Interviewer: The target is a desulfoferrodoxin ferrous iron-binding domain-containing protein from Roseobacteraceae.

Target sequence: MRHICLTFAAVLIAGPLLAHEPEILGVRVEKSGTGLQVAVTLMHPDTGWDHYVDGWEVLDAEGNRLGYRLLHHPHVEEQPFTRSLNDLALPDGAQEIFVRAHCSVDGWNSEIFRVALEP

Starting minibinder: QKMSEAEMMKRNRNIIKRFWAFAMEMLKHPGISIAGKVEIARKLFGKDYSDGMKEDLEKFFKRRQ

Modelled complex:
């Protein structure tokens, strides 16, 4: 008599791909006399044009967009990946910025990544 | 800022389509430097040109050298 649990294994393999929001692994920020350079490292199981991280934004503490990074293609094989914006205007006295990713299916990520700026 | 998410995604799809049409056309011109191709993009895309587009074009063309 033999009991096989192959059904559970198949379900576990399929499930995670449908619910995974983009994960911001890190944000590097560099100040310059003329602006701010922001580099964002992302992980997401992009499958192609139907399901991929298609952009991210940088916000100030008041929720105003400081910059938007359109991602011009999926990153199916290149995972994790890093993309950047340069010359972002930083409001005077700003102590923090926020980064939020956008997915072609799920929209704006529910979690926002905070970066404390050094004085 | 007042643009809906759906309007943003529609605008982005248009920019992406134009981006790839441009990138594919530039592959036919190996005599133009990567910097030259990026400068052409800057003029062609006008207000739709971005720092991100520059980075993505540079990476695309470098991989094909």

Designer: Every structure and outcome here is a computed prediction, not a laboratory measurement.

Interviewer: What does Asp56→Glu do in the binder's third helix?

Designer: It scores below the starting design, which remains the running best. Asp56 forms salt bridges with target Arg69 and Arg83 and hydrogen bonds to the backbone and side chain of target His72. Glutamate keeps the bridges but loses those hydrogen bonds, probably because its extra carbon misplaces the carboxylate.

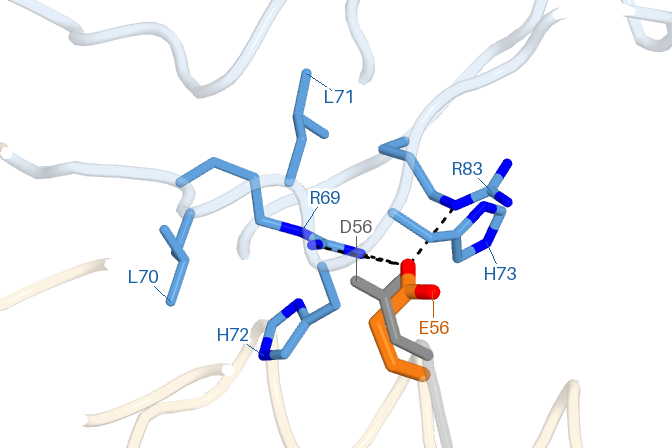
Asp56→Glu, with the old side chain gray, the new one orange, and target residues including Arg69, His72 and Arg83 blue. Here and below, any dashes link polar atoms that lie close in one sampled model; the text goes by what most predictions agree on, which may be fewer bonds.

Interviewer: And Asp56→Thr?

Designer: That is computed to be strongly unfavorable. No reliable bound arrangement emerges, so I can only infer that a neutral hydroxyl cannot replace a carboxylate between the target's arginines.

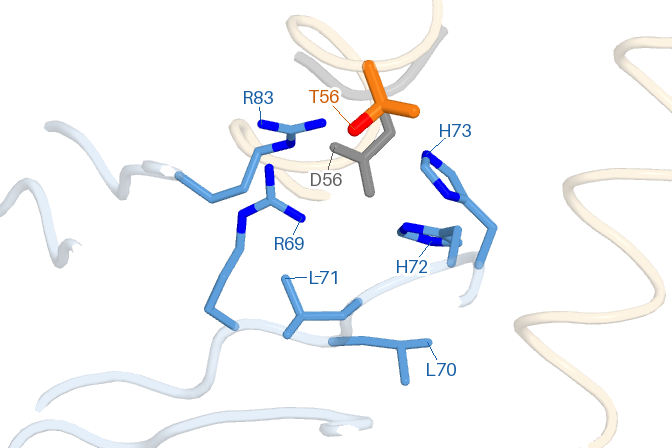
Asp56→Thr, overlaid on the earlier pose beside target Arg69, His72 and Arg83.

Interviewer: What about Ile40→Arg, in the second helix?

Designer: It is predicted to stabilize the complex, and this variant becomes the running best. Neither side chain makes a consistent contact with the target, so the contacts don't explain the gain.

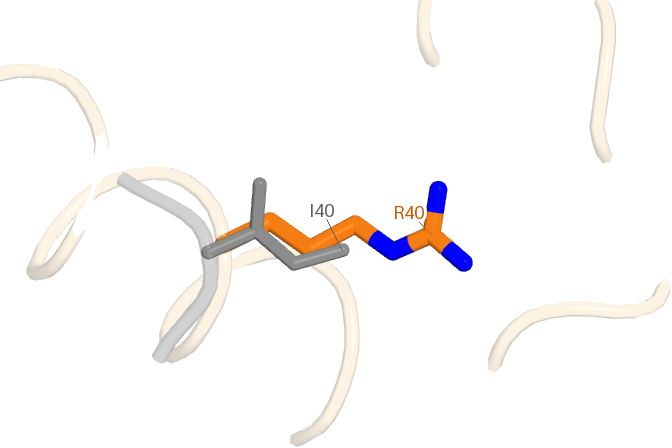
Ile40→Arg, with no target residue near enough to draw.

Interviewer: How does Glu55→Asn fare, in the third helix?

Designer: This swap is predicted to weaken binding. Glu55 pairs with target Arg69, rests against Arg83 and hydrogen bonds to Ser84. The shorter, neutral asparagine only grazes that strand surface, suggesting that reach, charge or both matter. Nearby, binder Gly52 and Met53 lose contacts too.

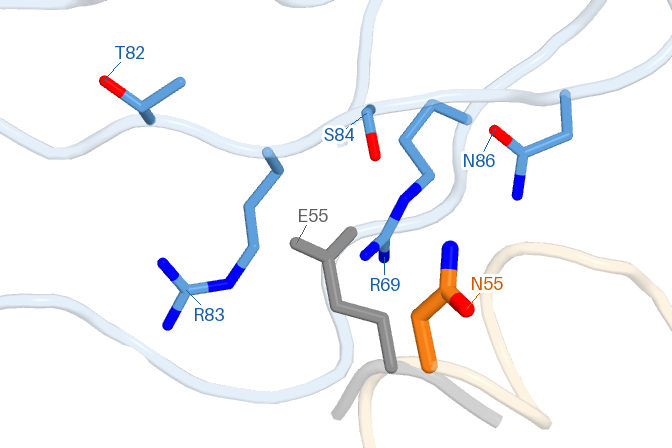
Glu55→Asn near target Arg69, Arg83, Ser84 and Asn86.

Interviewer: And Gly52→Val, a turn earlier?

Designer: It scores far below the running best. The backbone of Gly52 hydrogen bonds to target Arg69, while the valine variant cannot be placed with confidence. The helix may lie too close to the target here to fit a branched side chain.

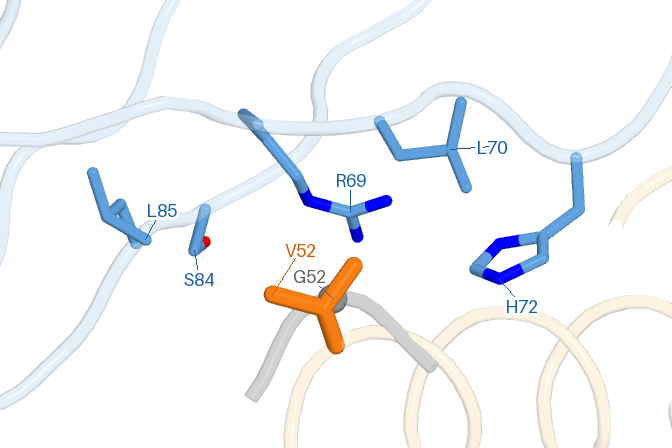
Gly52→Val near target Arg69, Leu70 and Ser84.

Interviewer: In the first helix, what comes of Ile15→Leu?

Designer: It scores about level with the running best, so Ile15 stays. Both side chains lean on target Leu70, as suits hydrophobic residues of equal size. Binder Met53 loses its contact with target His72, at no evident net cost.

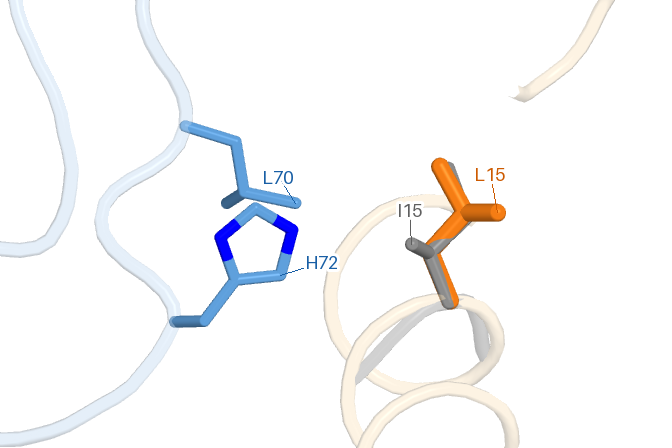
Ile15→Leu beside target Leu70 and His72.

Interviewer: What about Arg63→Glu, late in the third helix?

Designer: The swap is computed to be roughly neutral and isn't kept. Arg63 forms a salt bridge with target Glu78 but also sits near the target's positive Arg83. Glutamate makes no lasting contact, so losing an attraction and a repulsion together may even out.

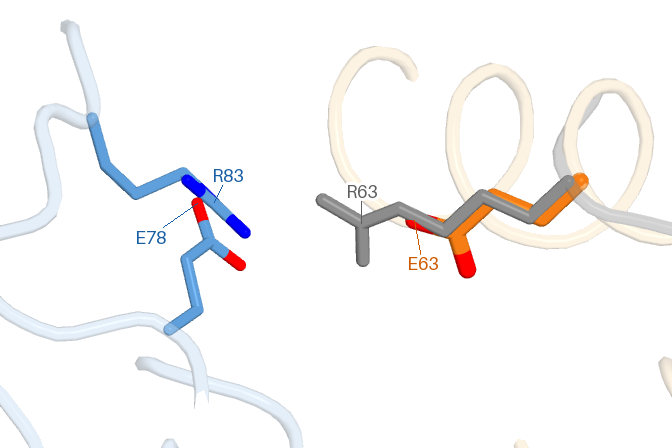
Arg63→Glu with target Glu78 and Arg83.

Interviewer: How does Asp56→Asn compare?

Designer: It is predicted to destabilize the complex greatly, leaving no trustworthy binding geometry. Asparagine has nearly the shape of aspartate but no charge, which points to the salt bridges with target Arg69 and Arg83 as central.

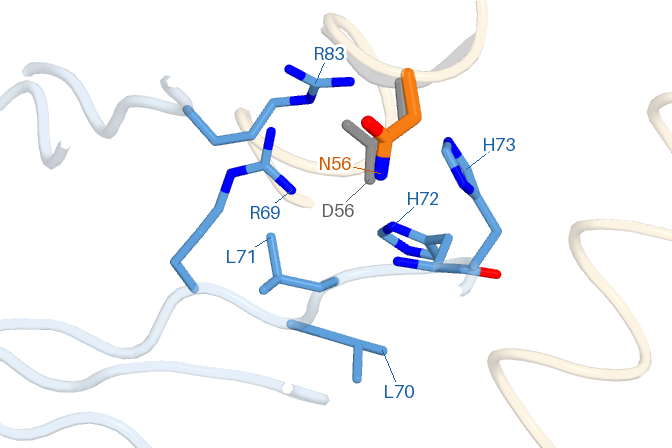
Asp56→Asn, superimposed on the earlier pose near target Arg69, His72 and Arg83.

Interviewer: And Asp56→Ile?

Designer: That variant scores far below the running best, and its position on the target is uncertain. A hydrocarbon side chain can neither pair with the target's arginines nor hydrogen bond to its His72, which likely explains the drop.

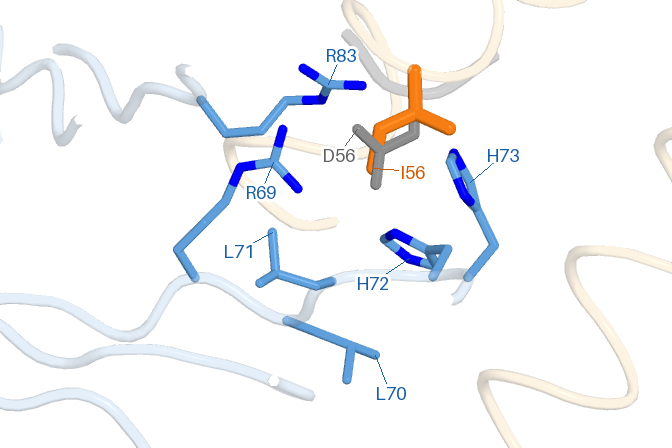
Asp56→Ile, placed on the earlier pose among target Arg69, His72 and Arg83.

Interviewer: What happens with Ile15→Phe?

Designer: It is computed to be unfavorable. The ring still meets target Leu70, but binder Met53 loses target His72, and binder Arg63 loses its bridge to target Glu78. Each loss is tolerated in an earlier variant, so neither is a clear cause. Perhaps the bulkier ring shifts how the helices sit.

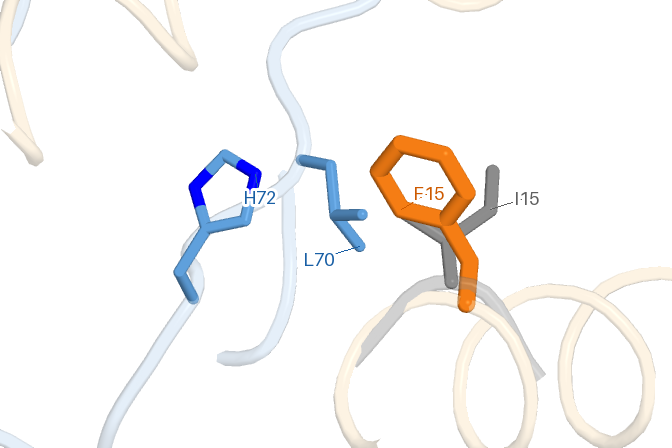
Ile15→Phe beside target Leu70 and His72.

Interviewer: And Met53→Ser, in the third helix?

Designer: Binding is predicted to weaken sharply. Met53 lies against target His72, and with serine no dependable complex emerges. Since the Leu15 variant loses that contact harmlessly, methionine's hydrophobic bulk may also support the binder's own fold.

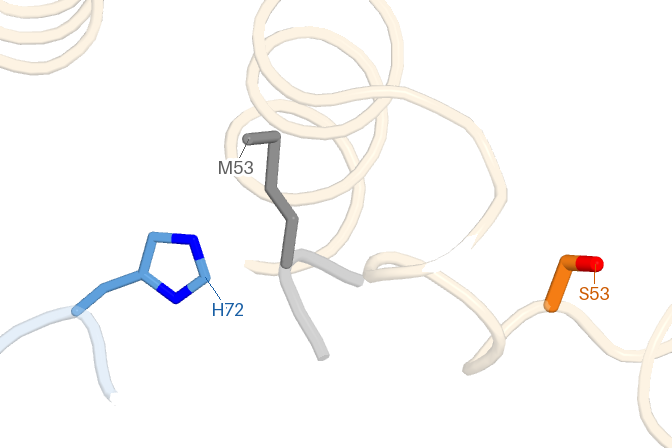
Met53→Ser, overlaid on the earlier pose next to target His72.

Interviewer: What does Met9→Lys do in the first helix?

Designer: It scores below the running best. Methionine nestles against target His102 and Ser104, whereas lysine holds no stable contact, perhaps because its charged tip prefers water. Binder Trp20 and Asp51 also lose hydrogen bonds to the target's backbone.

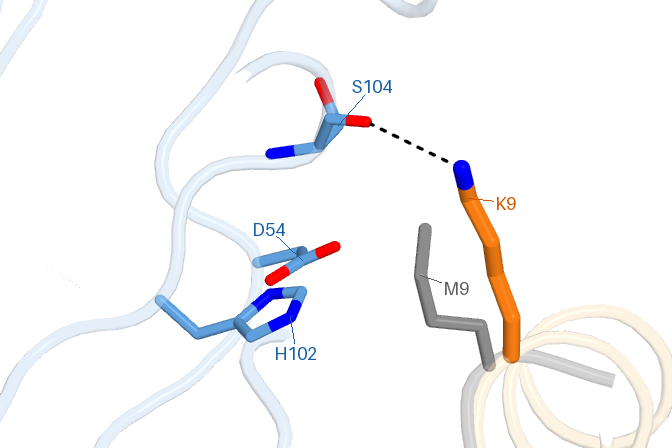
Met9→Lys near target Asp54, His102 and Ser104.

Interviewer: How about Gly52→Trp?

Designer: This is computed to be highly unfavorable, with no convincing placement of the binder. The large indole presumably blocks the close approach that lets the backbone hydrogen bond to target Arg69.

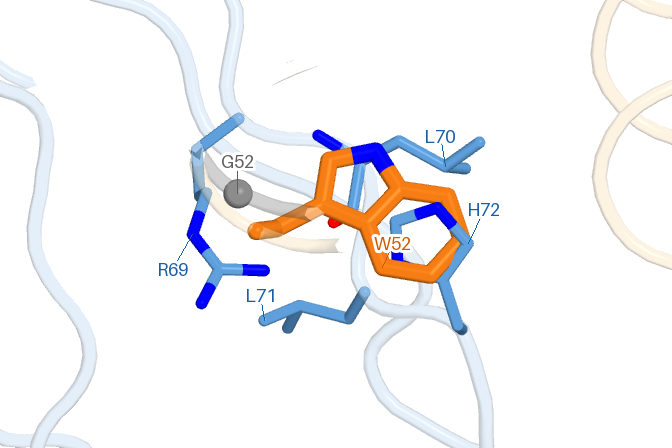
Gly52→Trp, superimposed on the earlier pose by target Arg69, Leu70 and His72.

Interviewer: And Gly52→Ser?

Designer: It is predicted to destabilize the complex severely. Serine touches target Arg69 and hydrogen bonds to it, and binder Phe19 and Arg63 gain some packing. However, binder Trp20 and Asp51 lose hydrogen bonds to the target's backbone, and binder Met8 leaves target His102. Even a small side chain here seems to disturb the wider fit.

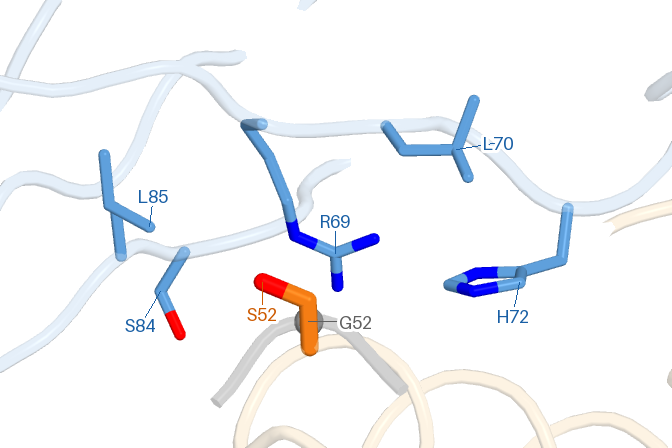
Gly52→Ser near target Arg69, His72 and Ser84.

Interviewer: What comes of Ile16→Gln, in the first helix?

Designer: It is predicted to strengthen binding, and joins Arg40 in the running best. Isoleucine rests on target Trp49 and Leu70. Glutamine keeps those contacts, reaches target Tyr52 and His72, and hydrogen bonds to Tyr52 and the backbone of target Leu71. Its amide probably satisfies polar groups that isoleucine cannot. Along the helix, binder Glu5 trades target His102 for Arg65 and Trp108, while binder Met8 loses some packing.

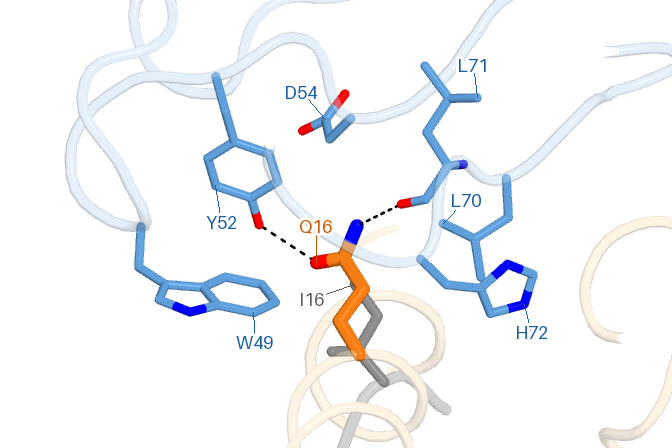
Ile16→Gln among target Trp49, Tyr52, Leu70, Leu71 and His72.

Interviewer: And Asp56→Val?

Designer: It scores far below the running best and yields no credible bound structure. Valine offers no charge for target Arg69 and Arg83 and no side-chain hydrogen bonds for target His72, likely the same problem as with isoleucine.

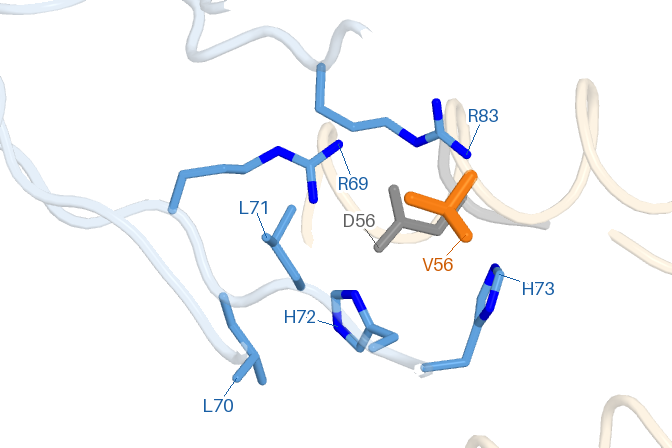
Asp56→Val, placed on the earlier pose beside target Arg69, His72 and Arg83.

Interviewer: Which design is best overall?

Designer: The one carrying Ile16→Gln/Ile40→Arg, which scores far above the start and has a confidently predicted interface.

Its sequence: QKMSEAEMMKRNRNIQKRFWAFAMEMLKHPGISIAGKVERARKLFGKDYSDGMKEDLEKFFKRRQ

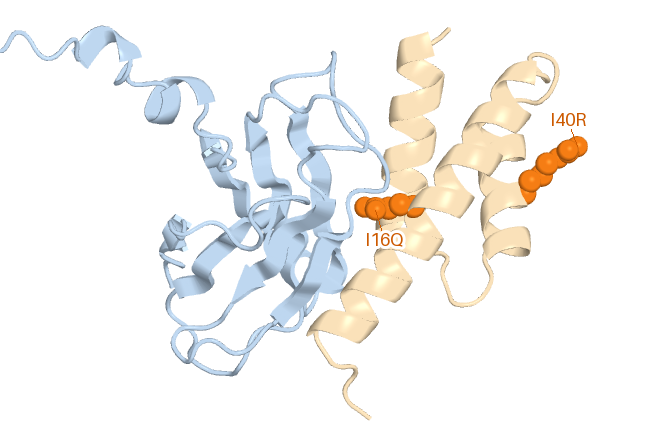
The whole final complex, with the target pale blue, the binder pale orange, and the side chains of binder Gln16 and Arg40 as orange spheres.

Interviewer: So what does this target want from a binder?

Designer: On the binder's third helix, the predictions favor aspartate at 56, with the charge and length to engage target Arg69, Arg83 and His72 together. They also favor glycine at 52, a long acidic side chain at 55 and methionine's bulk at 53.

On the first helix, they favor methionine at 9, a medium aliphatic residue at 15 against target Leu70, and glutamine at 16, where it can both pack and hydrogen bond. Elsewhere in the binder, Arg40 is favored for reasons the contacts don't reveal, and position 63 tolerates a charge reversal.

Above all, the predictions argue against a neutral residue at 56, a side chain at 52 and serine at 53. Glutamate at 56, asparagine at 55, phenylalanine at 15 and lysine at 9 carry smaller but clear predicted costs.